# Reading a nanobody interface with an HPr domain

The target is an HPr domain-containing protein from Cupriavidus, possibly just one domain of it, and the binder is a 116-residue nanobody.

Target sequence: MSSPHGLQGRRATRLTTTASQFECNIQLSSNDCAADAKNVSEVMRLSARAGLRLRIQASGPDESVALRVICALLTD

Starting nanobody: QLQLVESGGGLVQAGGSLRLSCTASGSAYTMGWFRQGPGKEREFVAYIYLGDGRTYYADSVKGRFTISRDNAKNTLYLQMNSLKSEDTAVYYCAADRDPRIVEIVWGKGTRVTVSS

Computed backbone of the complex, before any changes:
């Protein structure tokens, strides 16, 4: 699950802003790196290694919708 | 397989209203709306959990947009009020059939243009 441009700039901010609307914990990971999807600094640090496949994990009361929304933003 | 057909897009003046429709060819677990403006990344707009009707909105549209459904017609609606030029985008209907597997089905999109 990746984008040609990775998670840089406005895309990272949009992802983080969207993720923060959900109660669940949302983690993005790739190989050796992980990021809290609600933390823009961690997301941007993860995106410095762009081009890798990403795993999305959501855990909490709204995890199903959160996972689908975040996945939709990343698969563009 | 599941197919989604959107309609209702068009040209509208700022401050105006539009209602988008999305008819599904089968059952879905969750449905929602996304949009992509000119030169912009895809953006979450609204989502609904079809089982219990719980809704979620992007902060940029809260209070102006309302997502709803008509189960008898298998149709999802997005009522858009107080439209702004920033709402100009192609609006995509999205649906997922299985609670355990994320596999999103997309519509072709319907264009909304908000003129000032």

The site is mostly helical, drawing on target residues from R10 to F22 and from P61 to D76. Numbering runs sequentially along each chain, without an antibody scheme. All structures and binding effects here are computed, not measured.

Each mutant is made from the working design, the best so far, and compared with it. Substitutions are always in the binder.

## Around target S64, V65 and R68

Mutant 1 combines Y29T, T30Y and D96Y. Binder Y29 rests on target R68, T30 grazes it, and D96 forms a salt bridge with it. Would dropping this mutant mean missing a better binder?

Result: No, predicted binding falls sharply, and no reliable pose emerges. Losing the salt bridge may contribute, but the substitutions cannot be separated.

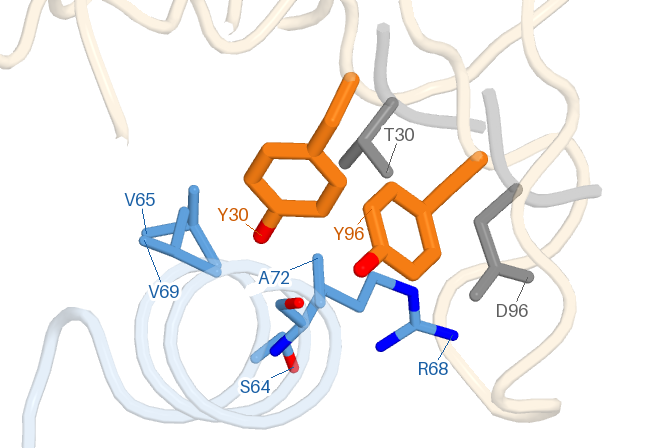
D96Y and T30Y near target S64, V65, R68, V69 and A72, with old side chains gray, new ones orange and target residues blue. Dashes in these pictures mark polar contacts in a single prediction; some don't hold up in repeat predictions, and the text doesn't count them.

Mutant 2 carries Y49M and V102D. Binder Y49 lies against target S64 and V65, and V102 against target L67, R68 and C71. Is binding likely to strengthen?

Result: No, it is predicted to weaken. M49 keeps only target V65, and D102 merely brushes target C71. A carboxylate probably suits this largely nonpolar patch poorly.

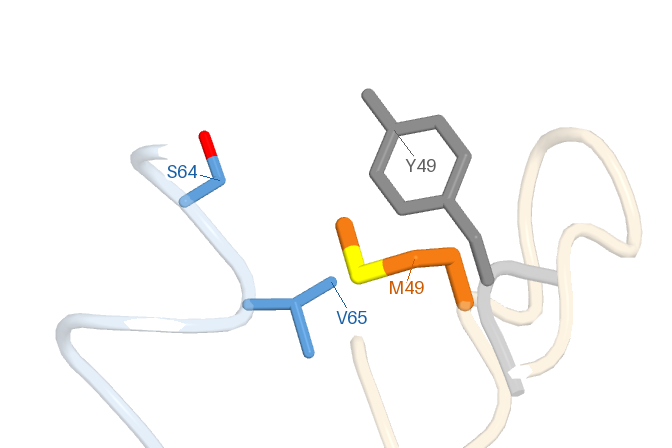
Y49M beside target S64 and V65.

Mutant 3 carries T55L and D98Y. Binder T55 has no steady partner, while the D98 backbone hydrogen-bonds to target R68. Does it bind more tightly than the working design?

Result: Yes, modelled binding is tighter, and both substitutions carry forward. The backbone bond survives, L55 makes no lasting contact, and binder Y49 gains a hydrogen bond to the target S64 backbone. Any benefit may be indirect.

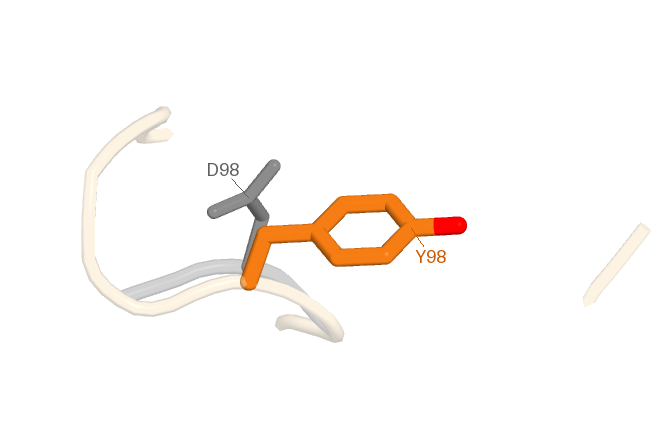
D98Y, with no target residue close enough to draw.

## The patch at target F22 and D62

Mutant 4 combines Y49I, Y56F and D96N. Binder Y49 hydrogen-bonds to the target backbone at S64 and V65, Y56 covers target F22, D62 and V65, and D96 pairs with target R68. How does predicted affinity change?

Result: Predicted affinity falls. F56 keeps the same partners, but I49 loses the hydrogen bonds and N96 trades the salt bridge for a hydrogen bond. Either loss could matter.

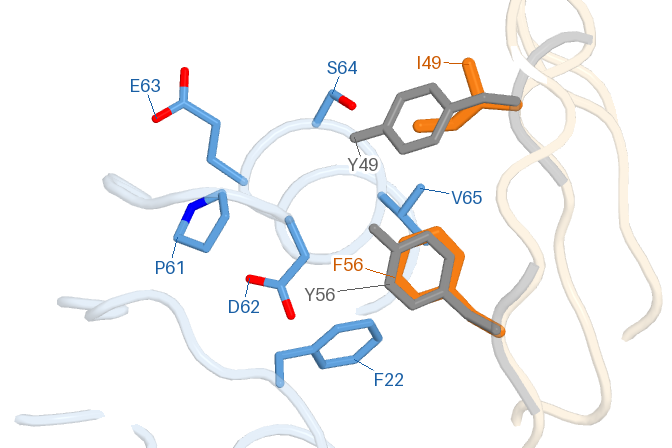
Y56F and Y49I near target F22, D62, S64 and V65.

Mutant 5 pairs Y56A with D96Y, replacing the ring on target F22, D62 and V65 and the acid on target R68. What would you expect?

Result: Much weaker predicted binding, without a dependable pose. Both mutants containing D96Y fare badly, which casts suspicion on it without isolating it.

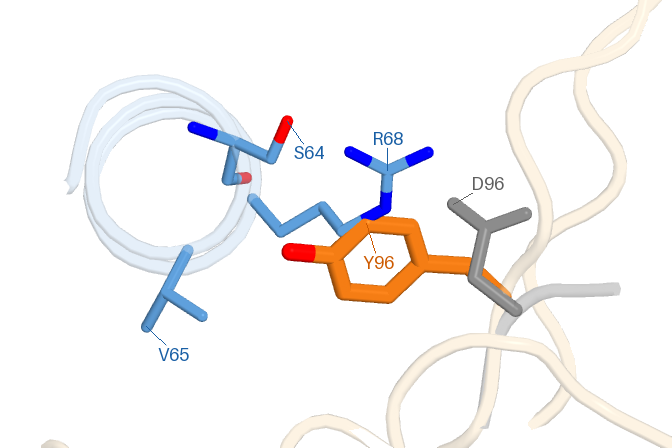
D96Y laid onto the earlier pose, near target S64, V65 and R68.

Mutant 6 combines Y49D, Y56W and V102Q. Binder Y49 meets target S64 and V65, Y56 covers the F22 patch, and V102 sits on target L67, R68 and C71. Does it lose affinity?

Result: Yes, computed affinity drops. W56 adds a hydrogen bond to target D62, but D49 and Q102 hardly reach the target. The lost packing plausibly outweighs the new bond.

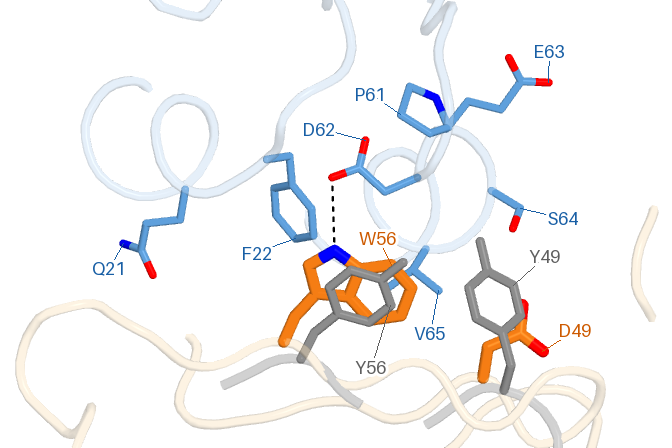
Y56W and Y49D near target F22, D62, S64 and V65.

Mutant 7 carries R54V and Y56M. Binder R54 hydrogen-bonds to the target P61 backbone, and Y56 touches target F22, D62 and V65. Would leaving it out mean missing a better binder?

Result: Yes, predicted binding improves, and both substitutions stay. V54 rests on target D62, while M56 lies against target Q21 and F22. A compact valine and flexible methionine may fit better together.

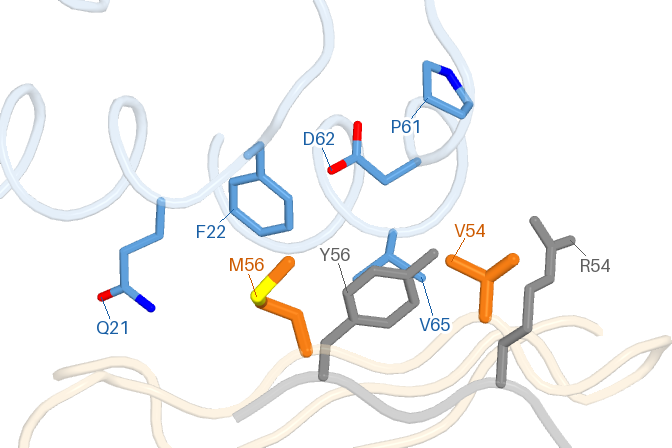
Y56M and R54V near target Q21, F22, P61, D62 and V65.

## Along the helix bearing target R68

Mutant 8 combines D96W, Y98Q and P99W. All three old residues engage target R68, D96 through its charge and the others through their backbones. Is stronger binding likely?

Result: No, predicted binding is far weaker, and the pose is uncertain. The tryptophans may crowd the loop while the arginine loses its countercharge.

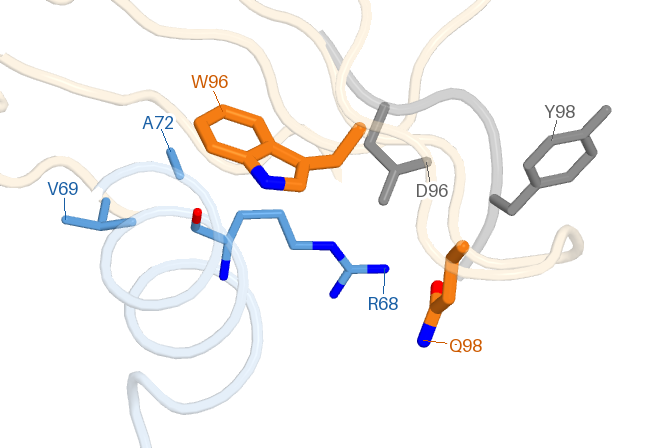
D96W and Y98Q laid onto the earlier pose, near target R68, V69 and A72.

Mutant 9 combines Y49V, D52S and I101V. Binder Y49 now only grazes target V65, D52 has no steady partner, and I101 skims target R68. Does it bind more tightly?

Result: Yes, binding is predicted to tighten, and this becomes the working design. The new residues still make little or no contact. Binder F44 gains target F22 and binder M56 loses target Q21, but the contacts do not clearly explain the gain.

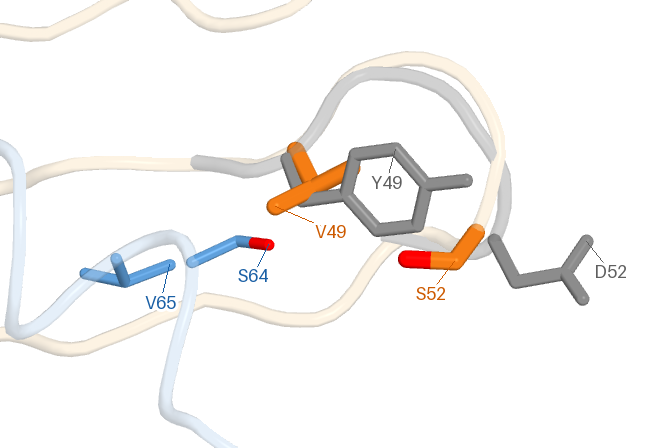
Y49V and D52S, with target S64 and V65.

Mutant 10 combines Y29W, Y98H and I104M. Binder Y29 hydrogen-bonds to target S64 and leans on R68, the Y98 backbone bonds to that arginine, and I104 spans target R68, C71 and A72. What happens to predicted affinity?

Result: Predicted affinity rises, and all three carry forward. W29 keeps the packing without the hydrogen bond, H98 keeps the backbone bond, and M104 touches only target R68. Elsewhere, binder T30 settles on that arginine, binder P99 loses its bond to it, and the binder Y57 backbone bonds to target Q21. Tryptophan's broad ring may suit the arginine, though no substitution earns sole credit.

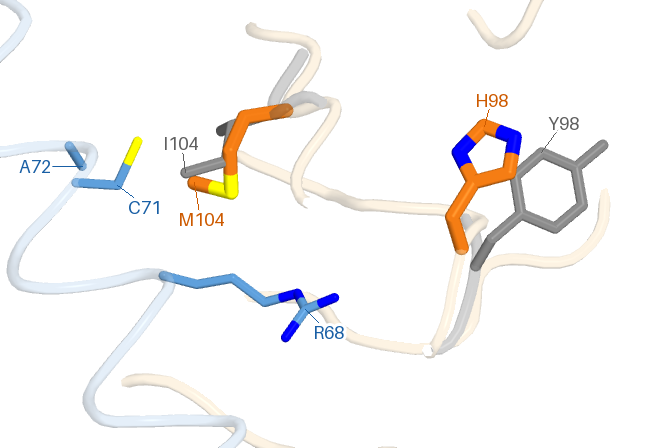
I104M and Y98H, with target R68, C71 and A72.

Mutant 11 combines Y47D, V101P and V102I. Binder Y47 covers target V65, R68 and V69, the V101 backbone bonds to target R68, and V102 meets target L67, R68 and C71. What effect would you expect, if any?

Result: A large predicted loss, with no trustworthy pose. Placing a charge against valines is a plausible cause, though proline could also distort the loop.

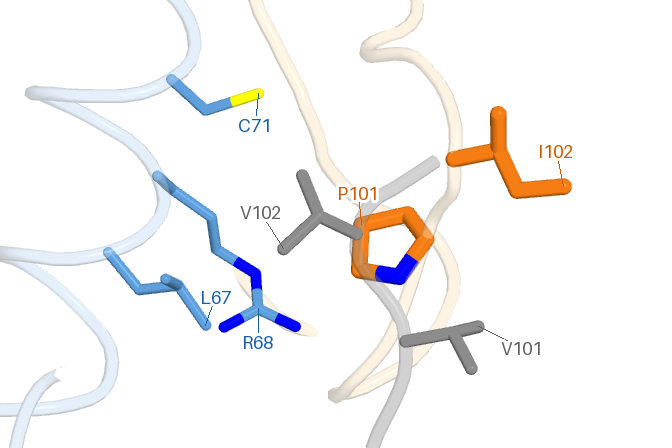
V102I and V101P laid onto the earlier pose, near target L67, R68 and C71.

## From the target D62 loop to the helix face

Mutant 12 carries V54R and M104I. Binder V54 touches target D62, and M104 touches target R68. Is affinity lost?

Result: Yes, modelled affinity declines. R54 still meets target D62 and I104 regains target C71 and A72, but binder T30, F44 and D96 lose packing. Those indirect losses may outweigh the gains.

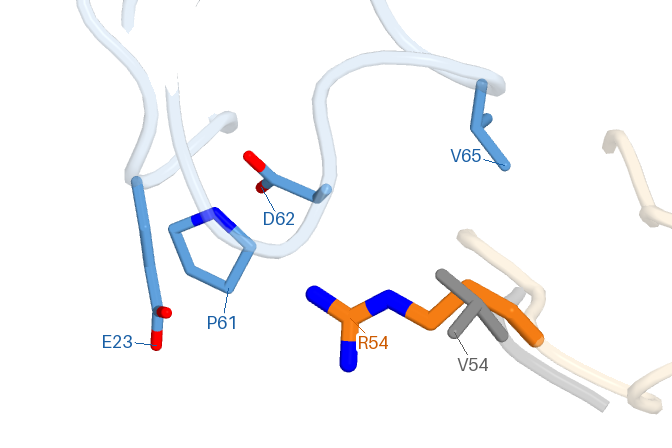
V54R near target P61, D62 and V65.

Mutant 13 combines V54R, M56Y and V101T. The old residues contact target D62, F22 and R68, respectively. Would skipping it mean missing a better binder?

Result: No, predicted binding is far weaker. Y56 adds target D62 and V65, and T101 keeps the backbone bond, but R54 has no steady partner. Binder Y57 loses its bond to target Q21, and binder E41 approaches the like-charged target D76. The pairing of R54 and Y56 may seat the nanobody less well.

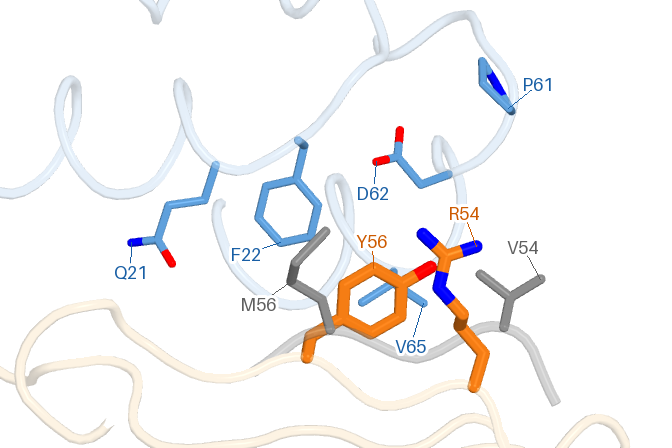
M56Y and V54R near target Q21, F22, D62 and V65.

Mutant 14 combines T30E, H98D and P99Y. Binder T30 rests on target R68, the H98 backbone bonds to it, and P99 brushes it. Is binding likely to strengthen?

Result: No, it is predicted to weaken greatly. E30 gains a salt bridge to target R68, and the D98 and Y99 backbones both bond to it. However, binder W29 loses its packing on target S64 and R68, suggesting that the new contacts displace a more useful one.

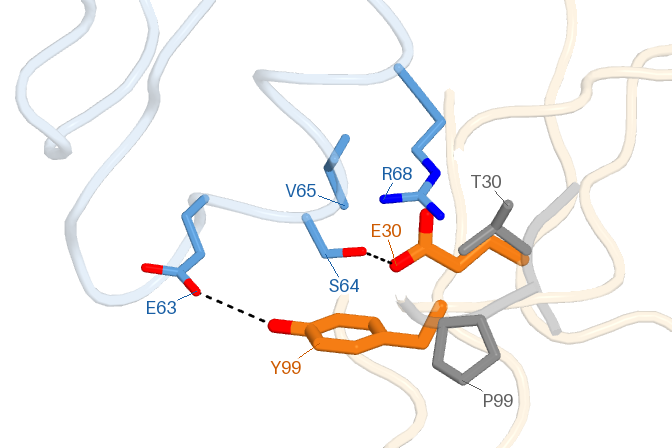
T30E and P99Y near target S64, V65 and R68.

Mutant 15 carries W29Y and V49N. Binder W29 lies on target S64 and R68, while V49 grazes target S64 and V65. Does it bind more tightly?

Result: No, predicted binding is essentially unchanged, so the working design stands. Y29 keeps both partners, N49 hydrogen-bonds to target S64, and binder T30 loses its packing. Either aromatic ring may serve, or opposing effects may cancel.

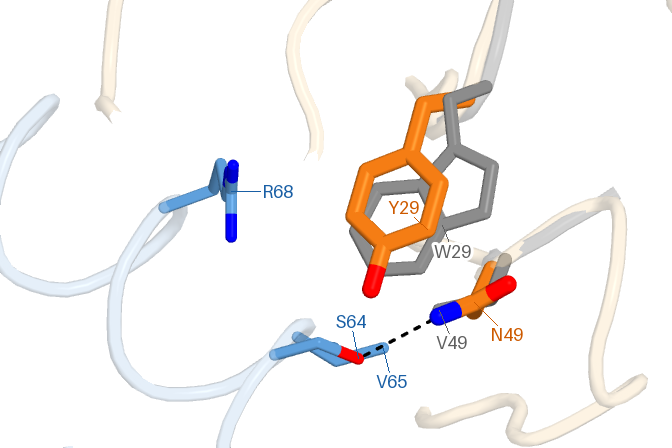
W29Y and V49N near target S64, V65 and R68.

Mutant 16 carries Y47G and M56W. Binder Y47 spans target V65, R68 and V69, and M56 touches target F22. How does predicted affinity respond?

Result: Predicted affinity falls steeply, and no convincing pose appears. Both mutants lacking Y47 behave this way, suggesting that its ring matters, although each carries other substitutions.

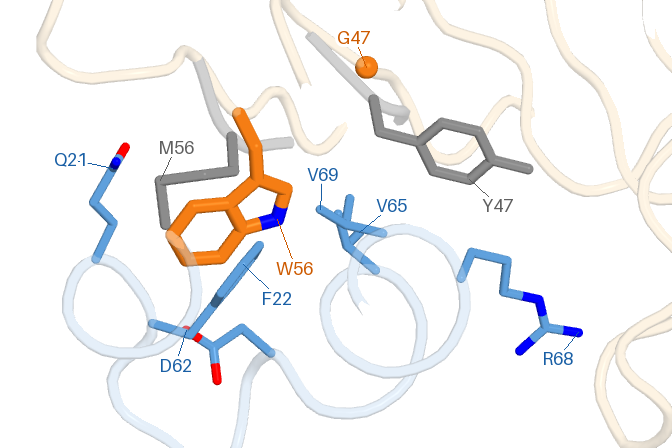
M56W and Y47G laid onto the earlier pose, near target F22, V65, R68 and V69.

Mutant 17 combines W29Y, V54R and M104I. Binder W29 touches target S64 and R68, V54 meets target D62, and M104 meets target R68. Does it lose affinity?

Result: Yes, computed affinity decreases. Y29 hydrogen-bonds to target S64, R54 bonds to the target P61 backbone, and I104 stays on target R68. As in mutant 12, binder F44 and D96 lose packing, which may explain the decline.

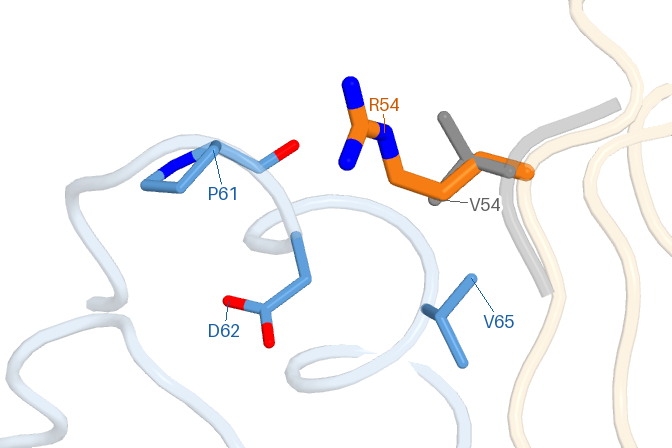
V54R beside target P61, D62 and V65.

## The whole interface

The best design is mutant 10, predicted to bind far better than the start. It carries Y29W, Y49V, D52S, R54V, T55L, Y56M, D98H, I101V and I104M.

Final nanobody: QLQLVESGGGLVQAGGSLRLSCTASGSAWTMGWFRQGPGKEREFVAYIVLGSGVLMYADSVKGRFTISRDNAKNTLYLQMNSLKSEDTAVYYCAADRHPRVVEMVWGKGTRVTVSS

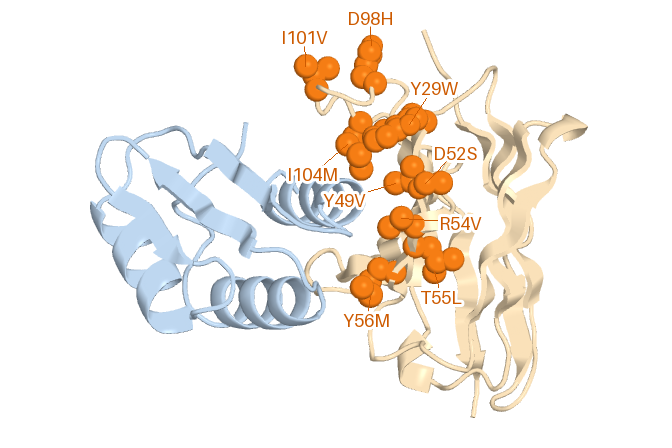
The final complex, with the target pale blue, the binder pale orange and side chains that differ from the start as orange spheres.

The predictions favor surrounding target R68 with an aspartate at binder position 96, aromatic rings at 29 and 47, methionine at 104, and backbone hydrogen bonds from 98 and 101. They also favor modest nonpolar side chains: binder V102 on target L67 and C71, V54 on target D62, and M56 on target F22. Binder F34, F44 and W106 add packing, and binder E41 and E43 pair with target R11 and R14, though none of these is varied.

The predictions disfavor mutants that replace binder D96 or Y47, put a polar residue at 102, restore arginine at 54, or gain a salt bridge at the expense of aromatic packing. Because every mutant combines substitutions, each of these preferences remains an inference.